Substitutions in a minibinder against a DUF4440 protein

The target is a DUF4440 domain-containing protein from Enterobacteriaceae: MLLEKLIRLECSLHGDMRKDREWLEQILHKEFREITRTGVLVTRTETIECLSAEIDAPTILSSDFKLISVSDNFAILHYRTFNPDGSRTSLRSSCWERFDNDQWKLVFHQGTPESKES

The starting binder is: SRQEVFDWLSEYWTVQHLRMLLGYVQRRRKEFKRDGSKDARRRDREEGALQEILEPIIKIKLKQPQ

A model of the two together, with the target as the first chain:
Amino acid sequence: MLLEKLIRLECSLHGDMRKDREWLEQILHKEFREITRTGVLVTRTETIECLSAEIDAPTILSSDFKLISVSDNFAILHYRTFNPDGSRTSLRSSCWERFDNDQWKLVFHQGTPESKES
Amino acid sequence: SRQEVFDWLSEYWTVQHLRMLLGYVQRRRKEFKRDGSKDARRRDREEGALQEILEPIIKIKLKQPQ
């Protein structure tokens, strides 16, 4: 199912695979950009350099995945992330586009702090 | 659905997020129009539908006091 496939791809960027430069170059579209929780625009090159240089991956938990299919070839994955202690809750959206040979690439990501306390 | 996409983007995305995606969509549409194949024309229509969702949301947010 597409939802499960995109969750696996998204979570690969949260785990050990994020340190694999070849994987990042495969999964991130050439024009990929993201906007951080603090509103900073980050380019594909900056994202790869930042992730590949991390020594200790911070533990980030995710939940509440929802897939919004715009078309057969473009989908938006919405979800929530947080630290294990429940802090720093963020609402996130990733735009995934399908390319040749059913290769999905991440073309845009954004995170926004969730202001509500649980 | 189109309404579901509209509602999620209106609720959670800023103008900055929306403009970044719109720019990407517009560049992809140029690529598909240049290609001209049957599949490229279909994909251009799909990207066009997303553009039609993004533009009204941006207009609404730009009218709101900030």

All structures and effects on binding here are computed from a predicted interface, not measured.

Q: The starting design is the first template, the design to beat. Its Glu46, in helix 3, rests on target Ser71 and hydrogen-bonds to Asn73, near the like-charged Asp72. Is E46L predicted to weaken binding?

A: Yes, severely. The variant cannot be placed reliably on the target. Leucine's inability to form the hydrogen bond may outweigh any relief from charge repulsion.

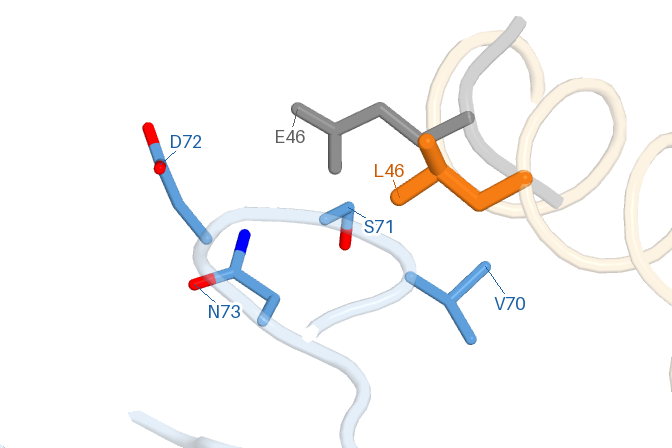
E46L, with the old side chain gray, the new one orange and target Val70, Ser71, Asp72 and Asn73 blue. The close-ups each come from a single predicted structure, whose polar contacts are dashed; a bond that most other predictions lack is treated as absent in the text.

Q: Binder Gln16, in helix 2, lies against target Ile35. Is Q16V predicted to make a better binder?

A: No, a far worse one. Valine only grazes Ile35, probably because it is too short, and its branched shape also suits helices poorly.

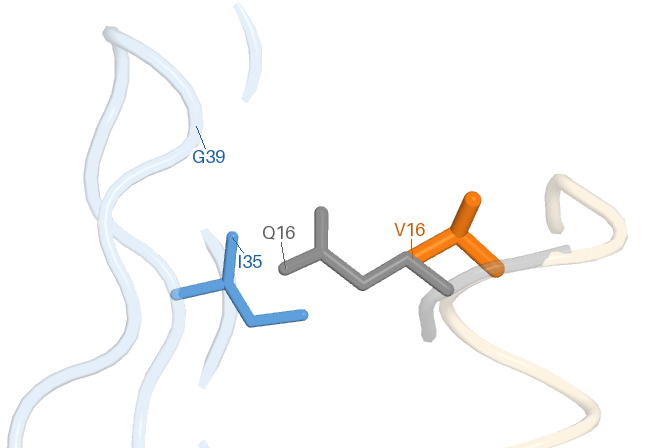
Q16V beside target Ile35 and Gly39.

Q: Binder His17, in helix 2, contacts target Ile35, Phe108 and Gln110. Is H17N a predicted gain, a loss or neutral for binding?

A: A loss. Asparagine keeps those neighbors and adds a hydrogen bond to Gln110, so the contacts alone do not explain it.

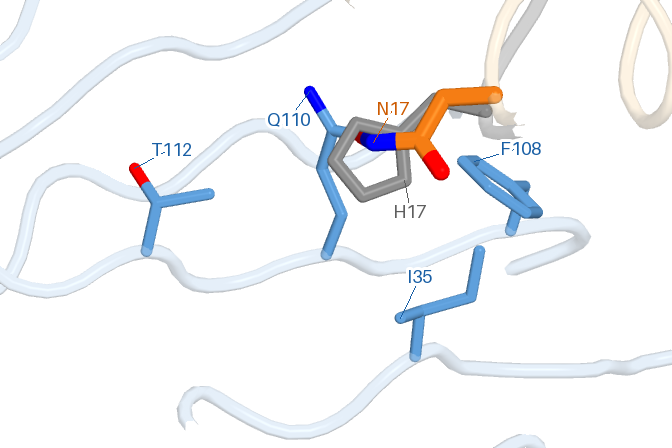
H17N among target Ile35, Phe108 and Gln110.

Q: Binder Tyr24, in helix 2, touches target His29, Glu97 and Val107 and hydrogen-bonds to Glu97. Y24D: keep or toss?

A: Toss; predicted binding worsens greatly, and no dependable pose emerges. Aspartate removes the ring and would likely be repelled by Glu97.

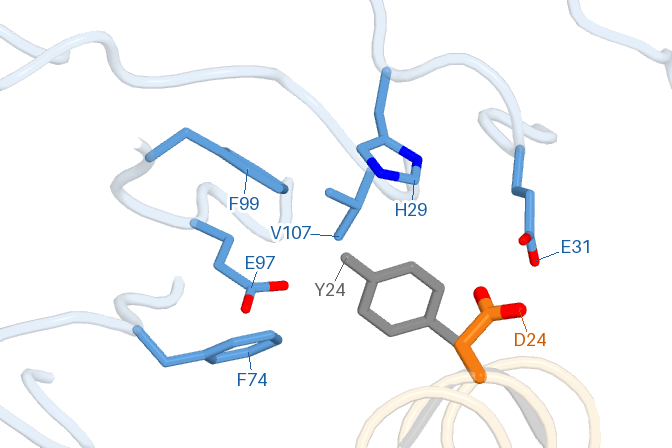
Y24D, overlaid on the template's pose, with target His29, Glu97 and Val107.

Q: Binder Tyr12, in helix 1, leans on target Leu91. Which way should Y12I shift predicted affinity?

A: Steeply downward. Isoleucine loses Leu91 and merely brushes target His78, suggesting that a greasy side chain cannot stand in for the ring.

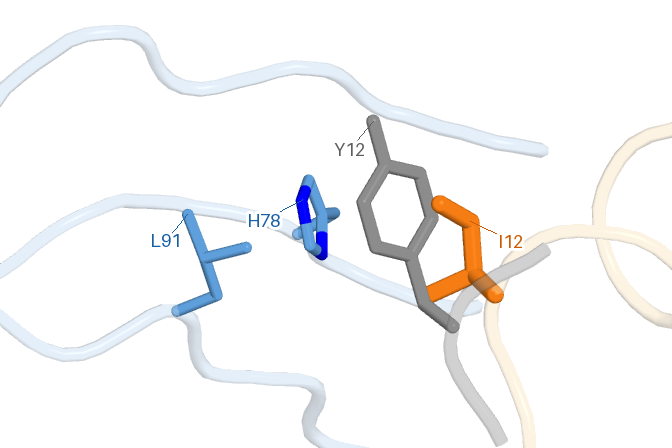
Y12I beside target His78 and Leu91.

Q: Binder Arg28, in helix 2, lies along target Glu97 and Phe99, forming a salt bridge with the glutamate. Should R28H be avoided?

A: Yes, predicted binding drops sharply, and the binder's placement becomes uncertain. Histidine, shorter and mostly uncharged, probably cannot sustain the bridge.

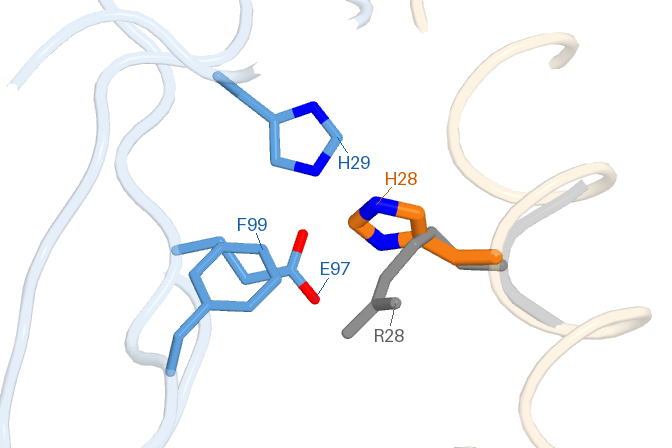
R28H near target His29, Glu97 and Phe99.

Q: Binder Glu46 contacts target Ser71 and Asn73, with acidic Asp72 nearby. Is the charge reversal E46R expected to weaken binding?

A: Yes, greatly, leaving no trustworthy pose. A positive charge looks attractive beside Asp72, but glutamate's fit and ability to accept hydrogen bonds seem to matter more.

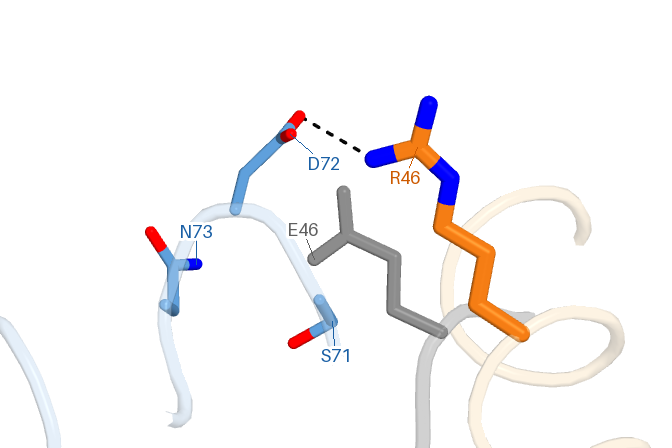
E46R beside target Ser71, Asp72 and Asn73.

Q: Binder His17 sits on target Ile35, Phe108 and Gln110. Is H17Y predicted to be the better binder?

A: No, it is predicted worse. Tyrosine keeps these contacts and hydrogen-bonds to the backbone of target Phe108 and His109. As with asparagine, added hydrogen bonding brings no benefit; perhaps histidine's size simply fits better.

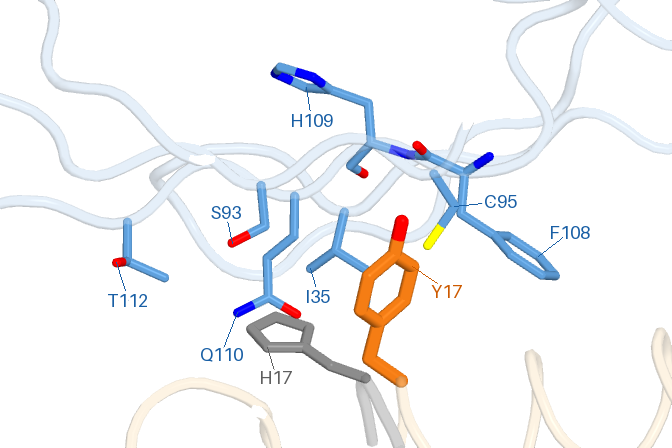
H17Y among target Ile35, Phe108, His109 and Gln110.

Q: Binder Trp8, in helix 1, presses against target Ile68 and His78. Label W8H as a predicted gain, loss or neutral change.

A: Gain, and W8H enters the template. Histidine keeps both contacts, adds target Ile76 and hydrogen-bonds to Ser93, which loses its bond to binder Trp13. Binder Tyr12 also reaches target His78. The smaller, polar ring plausibly suits this mixed polar and hydrophobic surface.

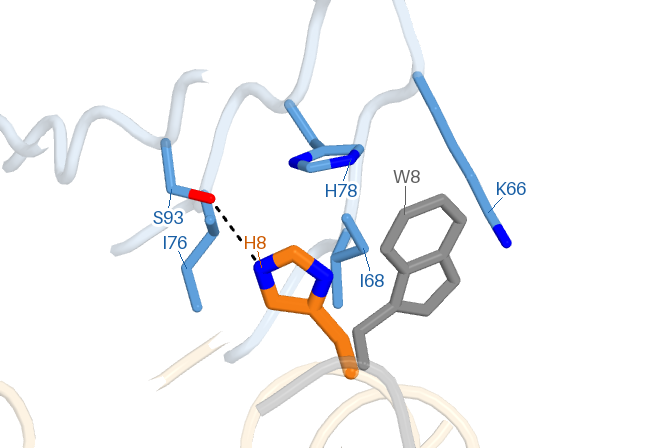
W8H among target Ile68, Ile76, His78 and Ser93.

Q: Binder Arg42, in helix 3, hardly reaches target Asn73. R42K: keep or toss?

A: Either; predicted binding is about the same, and the template retains arginine. Lysine forms a salt bridge with target Asp72, possibly too peripheral to matter.

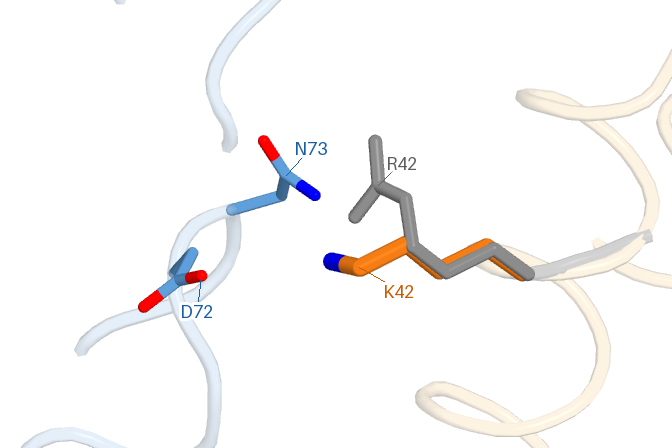
R42K beside target Asp72 and Asn73.

Q: Binder Tyr12 now touches target His78 and Leu91, and its backbone hydrogen-bonds to Gln110. Predict the direction in which Y12R shifts affinity.

A: Downward; affinity is expected to drop. Arginine retains only His78. Both replacements at this position lose Leu91, which suggests that the ring's packing there is valuable.

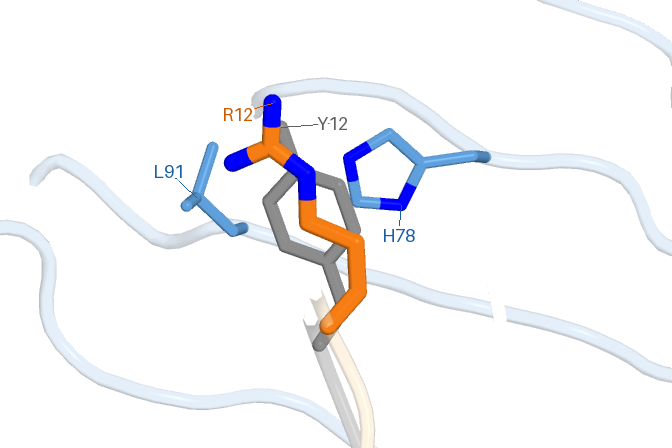
Y12R beside target His78 and Leu91.

Q: Binder His8 nestles against target Ile68, Ile76 and His78 and hydrogen-bonds to Ser93. Should H8V be avoided?

A: Yes, modelled binding falls a long way. Valine holds only Ile68. Binder Leu9 picks up target Ile76 and binder Trp13 regains its bond to Ser93, but these apparently cannot make up for the ring.

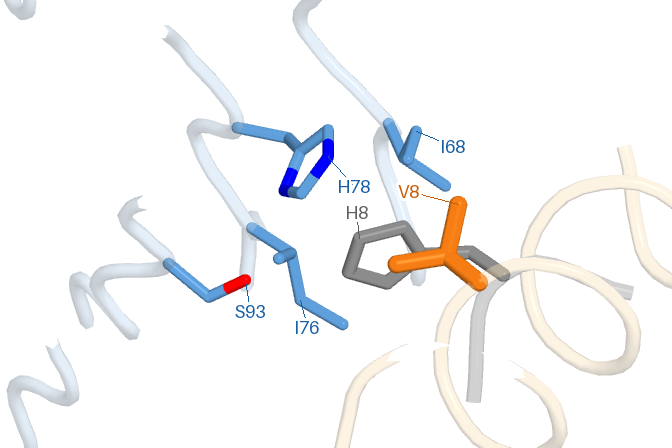
H8V among target Ile68, Ile76, His78 and Ser93.

Q: Binder Tyr24 spans target His29, Glu97 and Val107, with a hydrogen bond to Glu97. Does Y24L weaken predicted binding?

A: Yes, it does. Leucine keeps just Val107, and binder Arg28 loses target Phe99. Hydrophobic packing seems to do only part of tyrosine's job.

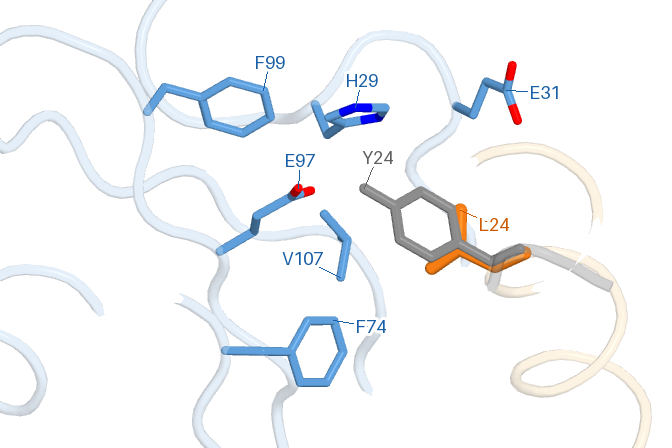
Y24L near target His29, Glu97, Phe99 and Val107.

Q: Binder Arg27, in helix 2, rests against target Glu31 in a salt bridge. Is R27K predicted to be the better binder?

A: Yes, and it joins W8H in the template. Lysine keeps both packing and bridge, while some binder contacts with target Gln110 disappear. The contacts offer no clear reason for the improvement.

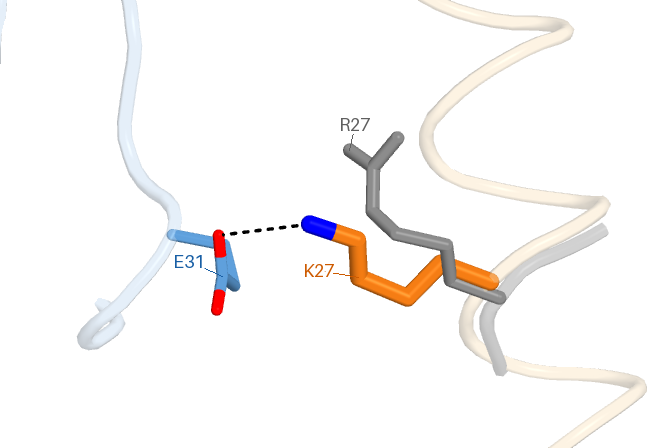
R27K beside target Glu31.

Q: Binder Glu46 still touches target Ser71 and hydrogen-bonds to Asn73. Is E46S a gain, a loss or neutral?

A: A large predicted loss. Serine scarcely meets Ser71 and loses the bond to Asn73. Taken with leucine and arginine, this suggests that the position needs both reach and a hydrogen-bond acceptor.

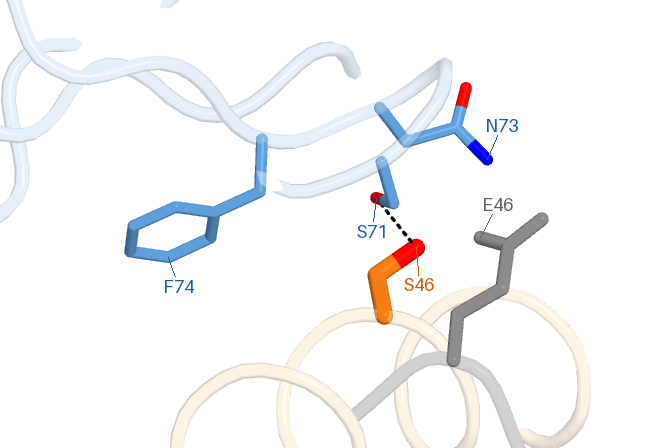
E46S near target Ser71, Asn73 and Phe74.

Q: Binder His8 combines a hydrogen bond to target Ser93 with packing against Ile68, Ile76 and His78. H8T: keep or toss?

A: Toss; computed binding is much worse, with no reliable pose to inspect. Threonine can hydrogen-bond but, like valine, is probably too short to span this patch.

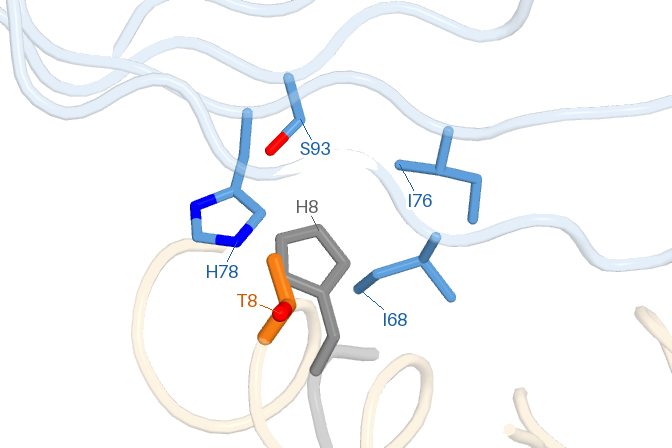
H8T among target Ile68, Ile76, His78 and Ser93.

Q: Binder Tyr24 now contacts target His29, Glu31, Glu97 and Val107, still hydrogen-bonding to Glu97. Which way does Y24R move predicted affinity?

A: Far downward. Arginine forms salt bridges with both glutamates but loses Val107. The binder shifts, and its His8 leaves target Ile68, His78 and Ser93. Local charge pairing appears to come at the expense of the wider fit.

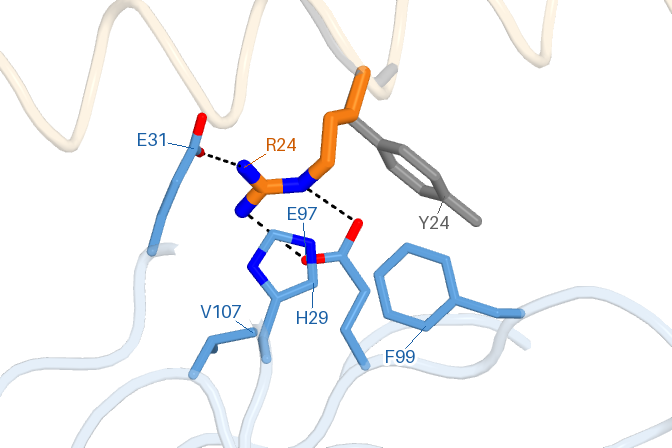
Y24R, with the template overlaid on the variant's pose, near target His29, Glu31, Glu97 and Phe99.

Q: Binder Met20, in helix 2, lies across target Arg33, Leu41 and Phe108. Should M20V be avoided?

A: No, it boosts predicted binding and is added to the template. Valine trades Leu41 for target Ile35, and binder Gln16 gains a hydrogen bond to the backbone of target Gly39. The compact side chain may let the helix settle better against the strands.

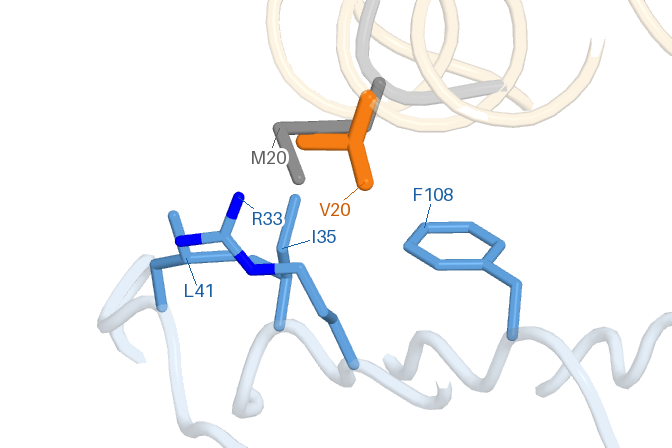
M20V among target Arg33, Ile35, Leu41 and Phe108.

Q: In this template, binder Arg42 still only skims target Asn73. Does R42K weaken binding here?

A: No, predicted binding looks unaffected, and arginine stays. Lysine makes only glancing contact with target Asp72 and Asn73, consistent with a marginal role for this position.

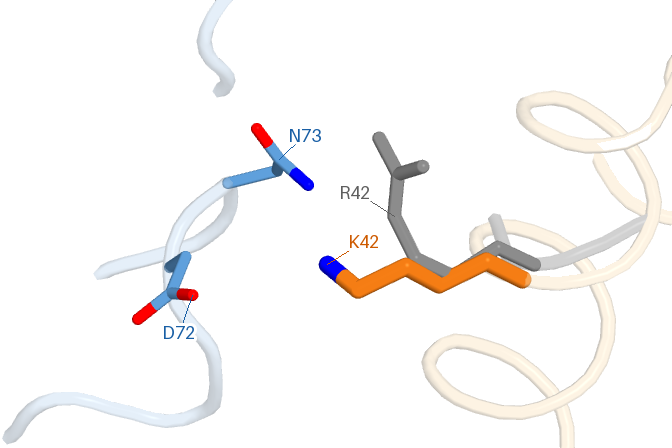
R42K near target Asp72 and Asn73.

The best design carries the substitutions W8H, M20V and R27K, has a confidently modelled interface, and is predicted to bind far better than the start: SRQEVFDHLSEYWTVQHLRVLLGYVQKRRKEFKRDGSKDARRRDREEGALQEILEPIIKIKLKQPQ

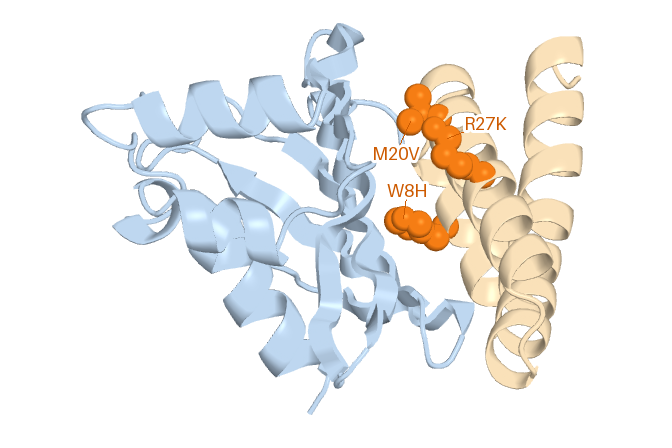
The final complex, with the target pale blue, the binder pale orange and the side chains from W8H, M20V and R27K as orange spheres.

Against this target's strands, the predictions favor rings of well-matched size. Binder His8 covers target Ile68, Ile76 and His78 while bonding to Ser93, binder Tyr12 reaches target Leu91, and binder His17 rests on target Ile35 and Phe108. Nearby, the binder does best with a long polar Gln16 and a compact hydrophobic Val20. Its Trp13 and Arg43 also contact the target, though no substitution tests them.

Around target Glu31 and Glu97, the predictions favor binder Tyr24 for packing and hydrogen bonding, with Lys27 and Arg28 supplying salt bridges. Binder position 46 does best as glutamate, bonded to target Ser71 and Asn73. The predictions argue against short branched side chains at binder positions 8, 12 and 16, and against giving up a good fit for an opposite charge at 24 or 46 or an extra hydrogen bond at 17.